# A nanobody against a MarR family transcriptional regulator

The nanobody covered a patch of helices, strands and loops on a MarR family transcriptional regulator from Pseudomonadota. This surface mixed positively charged arginines with polar and hydrophobic side chains.

Target sequence: MLPGSLQETTMLKSCASPYSHANCPSRFLLEQIADKWSVLVLGALCEKPLRFNEIKRSLEGITQKALTQCLRKLERNGIVERRVLAFSPIAVEYHITPLGHTLKEPFQALYRWTVEYLPQVAQAREVFDQRQEEQARTMSDASA

Starting nanobody: EVQLVESGGGLVQAGGSLRLSCVASGIFDDDQLLAWYRQPPGNERDWVATIEGSKTKYADSVKGRFTVSRDNAKNTLYLQMNSLEPEDTATYYCWDVEKEIWGQGTLVTVSS

Predicted structure:
């Protein structure tokens, strides 16, 4: 499936590789949205707008600080919109924007990859950890 | 998590002034929507003032006498109260609109 939901930006023509330089606009954008909470926050907002605490309750393990920072970053990048509601007391709701909706397919593709390849990653992690334990024992024996 | 702590309340004579502070344990954002409310004895909480960035709004009963401001470097919200009247007697609360968090309140008593 082509990533047709990603709009070609003017800056893509100015970079030979979107990820090779810290100053490339595409790398900057990737750094802004490619974290664990951005994907999950957008998932929570896909069905309907939510208040801060509704988002927080739907995302096990997120702290208030992390959610605040994530929402501010998504809002700054035009992916999420914060709306003030005239309730008593005054309240705020978060809405995914039309631009934000274009991220649904890329994030779903990434999620599918994690589900499909989790066993291979788990095996690689186990092999790595076993090597680290052997190296630690070898260094301890050498110091004796 | 974020907590809000008000201070600066006390007893003051009519016509006097007080400055209330609300300190957040978390980070204030420039665009964060914050408010002051007050609860007169035996009554419901009433809206006093709202600040979002540099934009401020006030209840008619306090307009011209109260000024809300913020110092983001100190994570502090302020309410400057001038020309106080006995009707301003209340427990004052800060409200983080986005996180829906109240402070514990600070009592202001204006004697005639």
């Amino acid at each position: 499936m082509l990533p047709g939901s990603l709009q070609e930006t003017t800056m893509l023509k100015s970079c030979a590789s979107p990820y090779s330089h810290a100053n490339c606009p595409s790398r900057f954008l990737l750094e802004q949205i490619a974290d664990k909470w951005s994907v999950l926050v957008l998932g929570a907002l896909c069905e309907k707008p939510l208040r801060f605490n509704e988002i927080k309750r739907s995302l096990e393990g997120i702290t208030q600080k992390a959610l605040t920072q994530c929402l501010r970053k998504l809002e700054r990048n035009g992916i999420v919109e914060r709306r003030v509601l005239a309730f008593s007391p005054i309240a705020v709701e978060y809405h995914i924007t039309p631009l934000g909706h274009t991220l649904k397919e890329p994030f779903q593709a990434l999620y599918r990859w994690t589900v499909e390849y989790l066993p291979q990653v788990a095996q690689a992690r186990e092999v790595f950890d076993q090597r680290q334990e052997e190296q630690a024992r070898t260094m301890s024996d050498a110091s004796a | 998590e974020v907590q809000l702590v008000e201070s600066g309340g006390g007893l003051v004579q009519a016509g006097g002034s007080l400055r209330l502070s609300c300190v957040a344990s978390g980070i204030f954002d420039d665009d964060q929507l914050l408010a002051w409310y007050r609860q007169p004895p035996g009554n419901e909480r009433d809206w006093v003032a709202t600040i979002e960035g540099s934009k401020t709004k006030y209840a008619d009963s306090v307009k011209g006498r109260f000024t809300v401001s913020r110092d983001n470097a100190k994570n502090t919200l302020y309410l400057q109260m001038n020309s106080l009247e006995p009707e301003d007697t209340a427990t004052y609360y800060c409200w983080d609109v986005e996180k829906e968090i109240w402070g514990q309140g600070t009592l202001v008593t204006v004697s005639s």

All structures and binding effects here were model predictions, and experiments might show something different. Residues are numbered sequentially along each chain, not by an antibody scheme. Substituted residues always belong to the binder, and the partners they touch belong to the target. Each variant was built from, and compared with, the best design so far.

1. The first variant had proline in place of Leu33 in CDR1 and serine in place of Lys99 in CDR3. Leucine had rested against Val84, and lysine against Phe52 and Gln64. Predicted affinity increased, and both substitutions were kept. Pro33 only grazed Arg82, while Ser99 lost the packing but retained a backbone hydrogen bond to Asn53. Removing a positive charge near an arginine-rich surface may have helped, though the contacts offered no clear explanation.

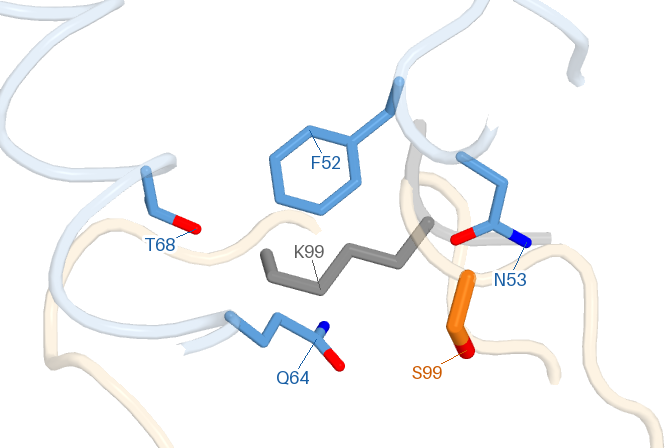
Serine in place of Lys99 near the target's Phe52, Asn53 and Gln64, with the old side chain gray, the new one orange and target residues blue. The close-ups each come from a single predicted structure, whose polar contacts are dashed; some don't hold up in repeat predictions, and the text doesn't count them.

2. Leucine went in place of Glu52 in CDR2, and methionine in place of Trp95 in CDR3. Glutamate had formed salt bridges with Arg72 and Arg82; tryptophan had lain against Pro89 and hydrogen-bonded to the Ile90 backbone. The predicted effect was strongly negative. The binder shifted, Leu52 met Val84, and Met95 found no stable partner. Losing either set of polar contacts could have loosened the fit.

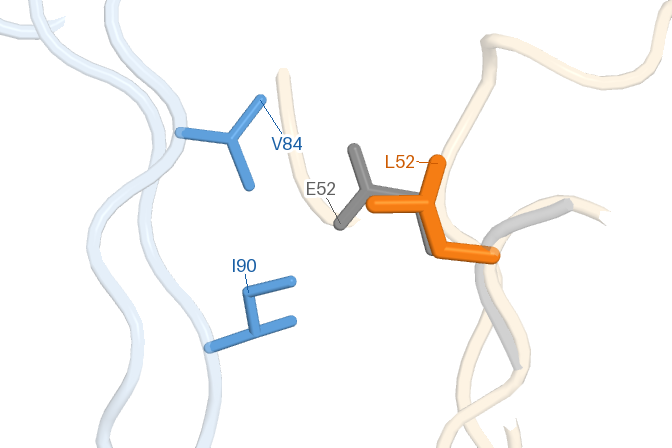
Leucine in place of Glu52 near the target's Val84 and Ile90, with the old binder overlaid on the new pose.

3. Next came isoleucine in place of Pro33, which had grazed Arg82, and leucine in place of Ser99, whose backbone bonded to Asn53. The pair was predicted to improve binding and was carried forward. Ile33 packed against Arg82, and Leu99 covered Phe52 and Gln64 while keeping the backbone bond. Both larger hydrophobic side chains probably buried more surface.

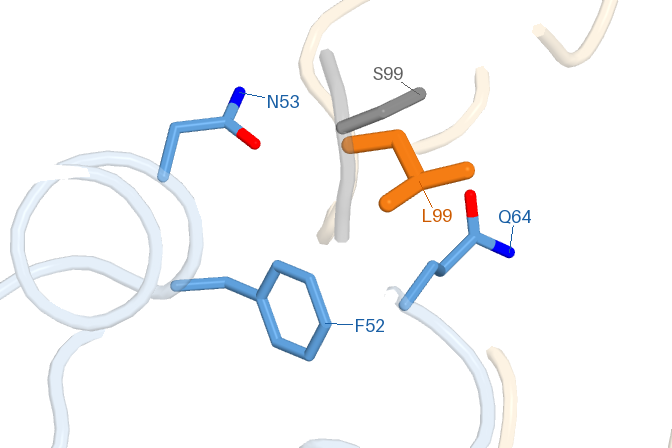
Leucine in place of Ser99 beside the target's Phe52, Asn53 and Gln64.

4. This variant had proline in place of Asp29, a CDR1 residue then without a stable partner, and phenylalanine in place of Leu99, which lay against Phe52 and Gln64. Predicted affinity was essentially unchanged, so neither was adopted. Pro29 brushed Thr68 and Arg72, and Phe99 reproduced leucine's contacts, suggesting room for a ring but little benefit from one.

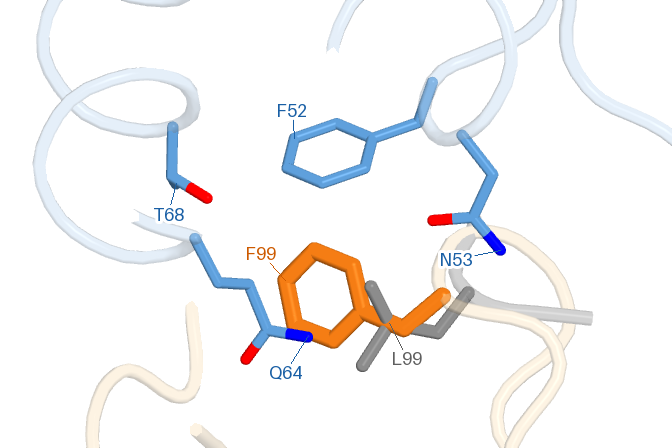
Phenylalanine in place of Leu99 near the target's Phe52, Asn53, Gln64 and Thr68.

5. Four substitutions came together: asparagine in place of Gln32, aspartate in place of Gly53, glutamate in place of Val97 and aspartate in place of Glu98. Gln32 had skimmed Arg72, Gly53 had no lasting contact, and Val97 had packed against Ile90 and Ala91. Glu98 had touched Phe52 and Val92, hydrogen-bonded to Tyr94 and paired with Arg72 and Arg82. Predicted affinity fell sharply, and no reliable binding arrangement emerged. A charge at hydrophobic position 97 or shorter reach at 98 might have been responsible.

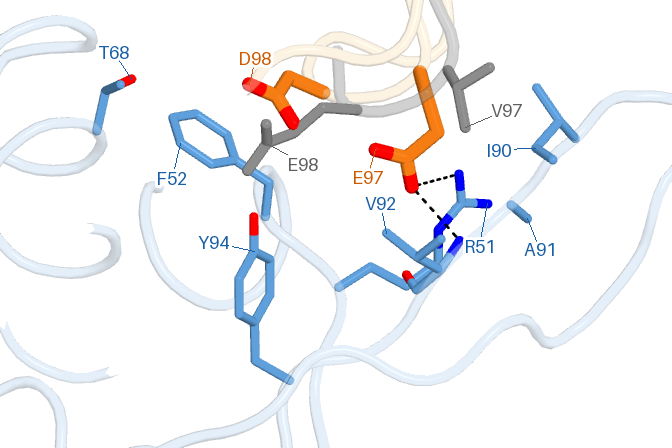
Aspartate in place of Glu98 and glutamate in place of Val97 near the target's Phe52, Ile90, Ala91 and Tyr94.

6. Phenylalanine in place of Trp95 was combined with glycine in place of Glu100, altering the contact with Pro89 and Ile90 and the residue paired with Arg51. This was predicted to impair binding greatly. Phe95 still met Pro89 but lacked tryptophan's ring NH for bonding to Ile90, and Gly100 could form no salt bridge. Either loss might explain the decline.

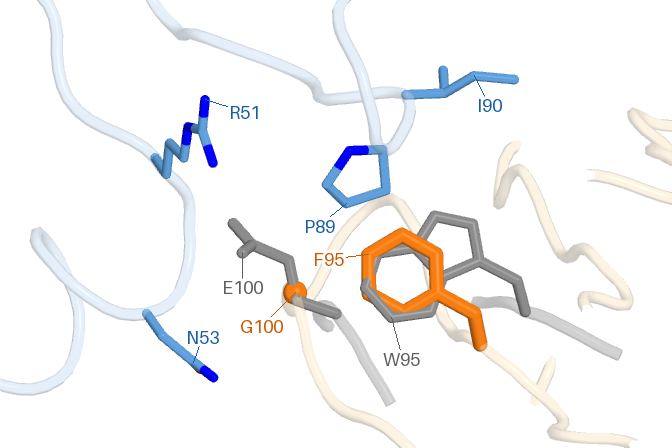
Phenylalanine in place of Trp95 and glycine in place of Glu100 near the target's Arg51, Pro89 and Ile90.

7. Arginine went in place of Glu52, then paired with Arg82, and valine in place of Leu99, which covered Phe52 and Gln64. The predicted effect was about neutral, and the best design so far stood. Valine preserved leucine's contacts. Arg52 sat near the like-charged Arg82 but formed a possibly compensating salt bridge with Glu75. This tolerance pointed toward the loss of Trp95 as the larger problem in variant 2.

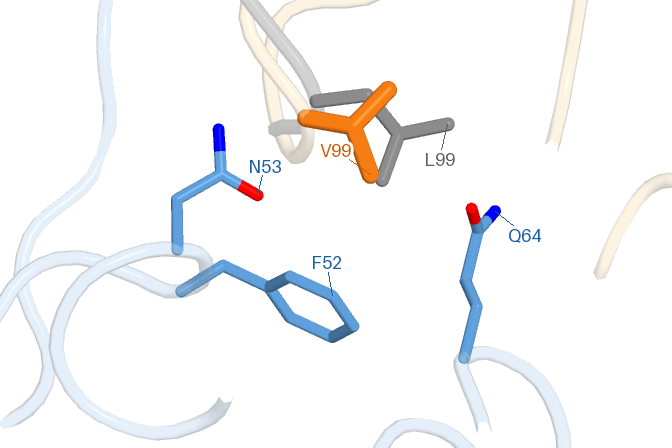
Valine in place of Leu99 beside the target's Phe52, Asn53 and Gln64.

8. This variant carried valine in place of Ile33, glutamate in place of Trp95, leucine in place of Glu98 and aspartate in place of Glu100. The original residues had engaged Arg82, the Pro89 loop, the pocket around Tyr94, and Arg51, respectively. The predicted effect was severely negative, with no dependable placement of the binder. Disturbing so many contacts at once probably left too little to hold it.

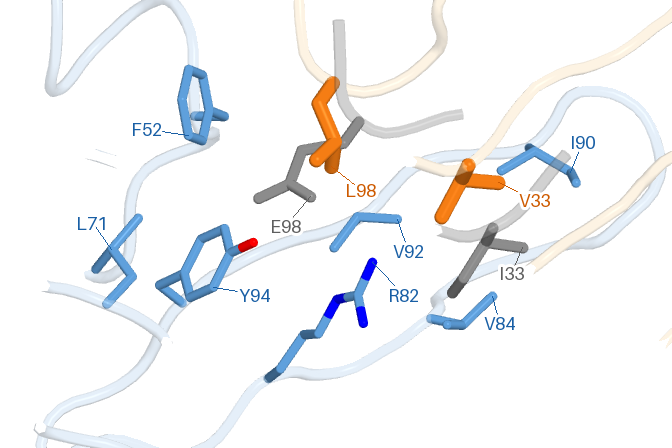
Leucine in place of Glu98 and valine in place of Ile33 near the target's Phe52, Arg82, Val92 and Tyr94.

9. Asparagine in place of the unengaged Asp29 accompanied tyrosine in place of Leu99, the partner of Phe52 and Gln64. Predicted affinity hardly moved, and neither was retained. Asn29 skimmed Thr68 and Arg72, while Tyr99 kept the packing and added a hydrogen bond to Thr68. That bond may merely have replaced one to water.

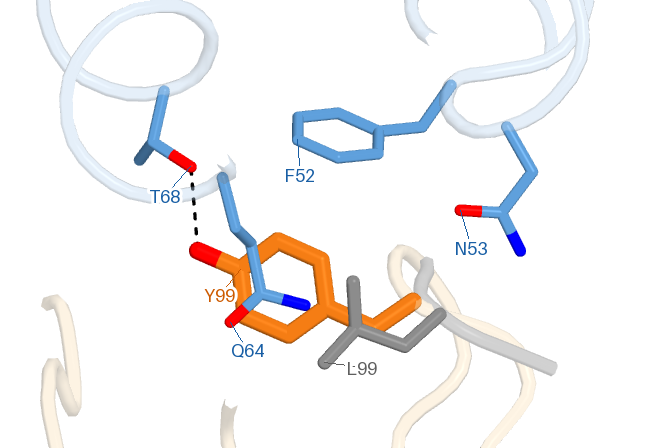
Tyrosine in place of Leu99 near the target's Phe52, Gln64 and Thr68.

10. Here the substitutions were glycine in place of Asp31, glutamate in place of Ile33, threonine in place of Val97 and leucine in place of Glu98. Asp31 had paired with Arg72, Ile33 had packed against Arg82, Val97 had touched Ile90 and Ala91, and Glu98 had bonded to Tyr94 and both arginines. Predicted affinity decreased steeply. Gly31 scarcely reached Arg72, Thr97 met Ala91 and Val92, and Leu98 kept only Phe52. A new salt bridge from Glu33 to Arg82 apparently could not offset the lost packing and polar contacts.

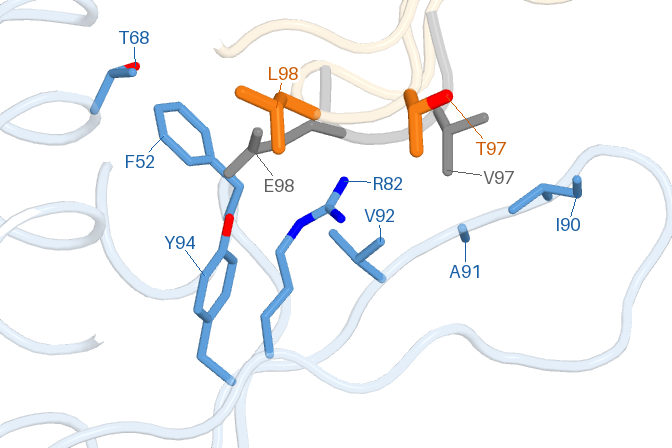
Leucine in place of Glu98 and threonine in place of Val97 near the target's Phe52, Ala91, Val92 and Tyr94.

11. Glutamate went in place of both Asp31 and Gln32, glutamine in place of Ile33, and leucine in place of Trp95. The three CDR1 residues had faced Arg72 and Arg82, while tryptophan had held Pro89 and Ile90. The combination was predicted to impair binding severely, and the binder could not be positioned with confidence. Losing the bulky hydrophobic residues native to this design at 33 and 95 was a plausible cause.

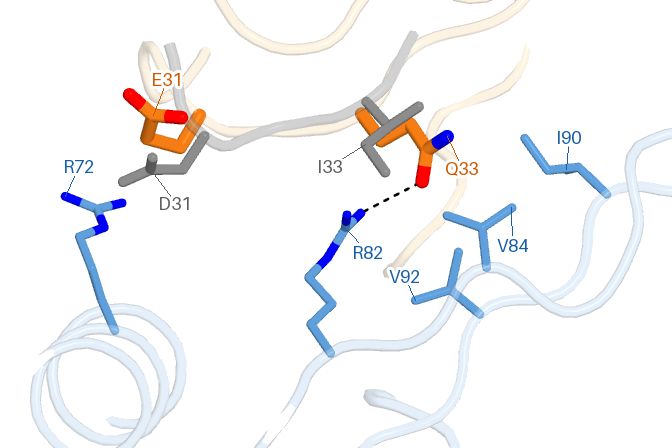
Glutamine in place of Ile33 and glutamate in place of Asp31 near the target's Arg72, Arg82 and Val84.

12. Valine in place of Ile33 was paired with glutamate in place of Leu99, changing the residues packed against Arg82 and against Phe52 and Gln64. The predicted effect was large and negative. Val33 only brushed Arg82 and Val92. Glu99 gained a salt bridge with Lys56 but left Phe52, suggesting that the charge pair was a poor trade for packing at two sites.

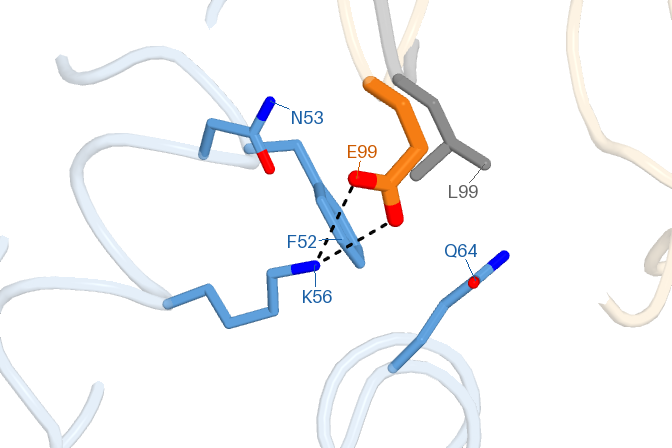
Glutamate in place of Leu99 near the target's Phe52, Lys56 and Gln64.

13. This variant had proline in place of both Asp31 and Thr50, leucine in place of Ile33, and asparagine in place of Leu99. Asp31 and Ile33 had engaged Arg72 and Arg82, Thr50 had grazed Ile90, and Leu99 had covered Phe52 and Gln64. Predicted affinity dropped markedly. Pro50 and Leu33 packed against Ile90, and Asn99 hydrogen-bonded to Gln64, but Pro31 scarcely met Arg72. Both positions 98 and 99 lost Phe52, which probably contributed.

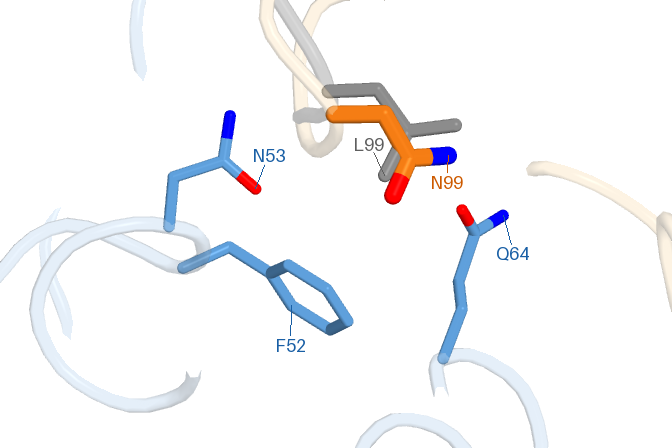
Asparagine in place of Leu99 beside the target's Phe52, Asn53 and Gln64.

14. Glutamate in place of Asp29, asparagine in place of Asp31 and alanine in place of Ile33 joined asparagine in place of Leu99. Asp29 had been unengaged, Asp31 and Ile33 had held the arginines, and Leu99 had lain against Phe52 and Gln64. Together they were predicted to impair binding substantially. Glu29 paired with Arg72, but Asn31 and Ala33 only skimmed Arg82, and Asn99 again missed Phe52. Reduced packing probably outweighed the new salt bridge.

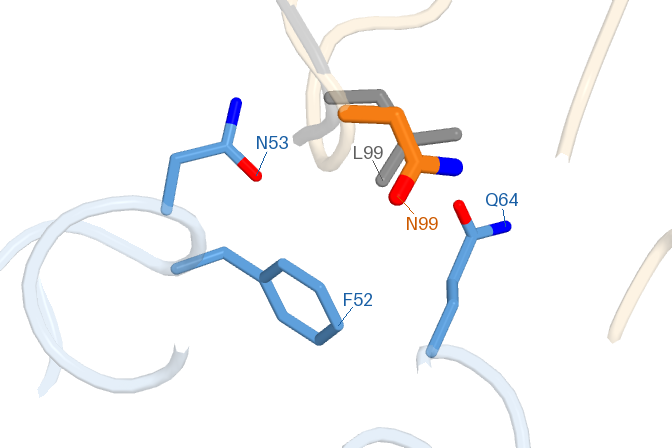
Asparagine in place of Leu99 near the target's Phe52, Asn53 and Gln64.

15. Glutamate went in place of Ile33, the partner of Arg82, and alanine in place of Leu99, the partner of Phe52 and Gln64. A large decrease in predicted affinity followed. Glu33 formed a salt bridge with Arg82, and Ala99 kept only the backbone bond to Asn53. Giving up both hydrophobic contacts, the reverse of variant 3, was the likely cost.

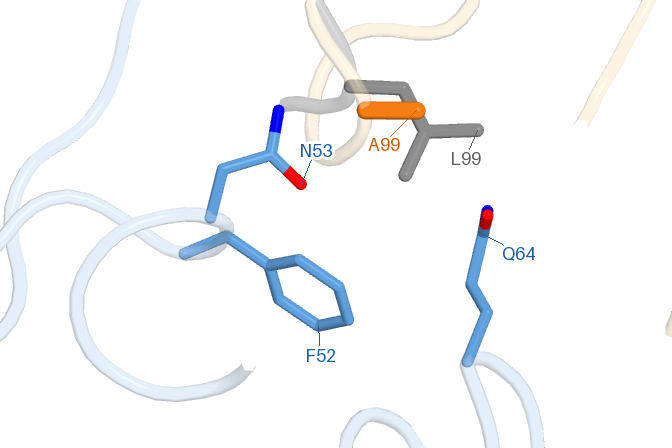
Alanine in place of Leu99 beside the target's Phe52, Asn53 and Gln64.

16. Glutamine went in place of both Asp31 and Glu98, leucine in place of Gln32, and serine in place of Thr50. Asp31 had paired with Arg72, and Glu98 with Arg72 and Arg82; Gln32 and Thr50 had grazed Arg72 and Ile90. The predicted effect was positive, and all four were kept. Gln31 retained packing against Arg72 and a backbone bond to Arg82. Gln98 touched Phe52 and hydrogen-bonded to Thr68 and Tyr94, while Leu32 and Ser50 remained peripheral. Neutral amides may have been easier to bury than acids, though no substitution could be credited alone.

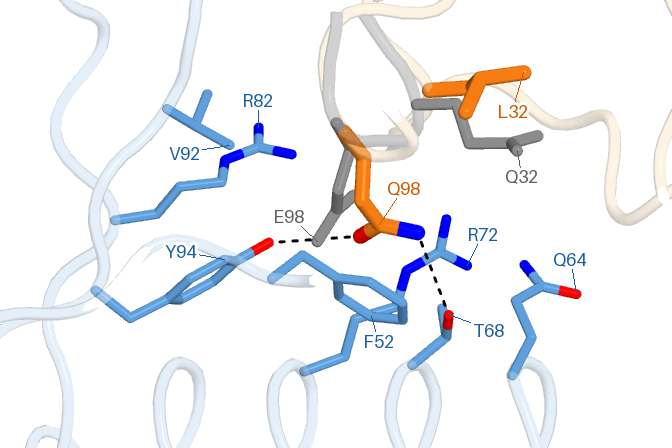
Glutamine in place of Glu98 and leucine in place of Gln32 near the target's Phe52, Thr68, Arg72 and Tyr94.

Variant 16 was the best overall, with predicted affinity far above that of the starting nanobody and a modelled interface of moderate confidence. It differed from the start by Gln31, Leu32, Ile33, Ser50, Gln98 and Leu99.

Final nanobody: EVQLVESGGGLVQAGGSLRLSCVASGIFDDQLILAWYRQPPGNERDWVASIEGSKTKYADSVKGRFTVSRDNAKNTLYLQMNSLEPEDTATYYCWDVQLEIWGQGTLVTVSS

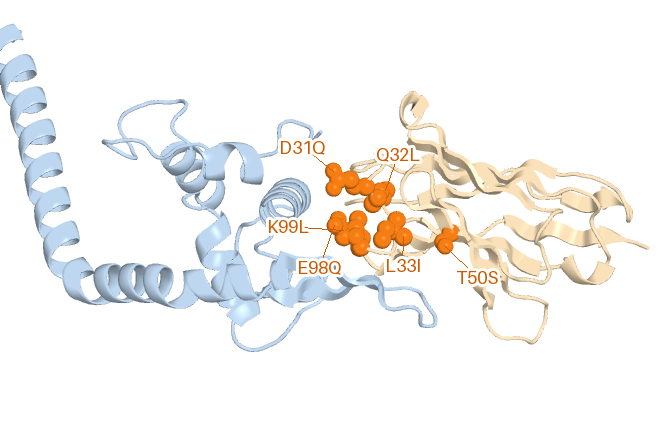
The final complex, with the target pale blue, the binder pale orange and side chains that differ from the start as orange spheres.

The predictions favored tryptophan at binder position 95, packing against the target's Pro89 and bonding to the Ile90 backbone, supported by the framework's Tyr37, Trp47 and Trp102. They also favored isoleucine at 33 against Arg82, and leucine, valine or an aromatic residue at 99 against Phe52 and Gln64. Glutamine suited positions 31 and 98, keeping packing and hydrogen bonds without a charge. Val97 against Ile90 and Glu100 paired with Arg51 seemed worth preserving, although neither was tested alone. The predictions argued against replacing Trp95, shortening or removing the polar side chain at 98, and trading hydrophobic packing at 33 and 99 for extra salt bridges.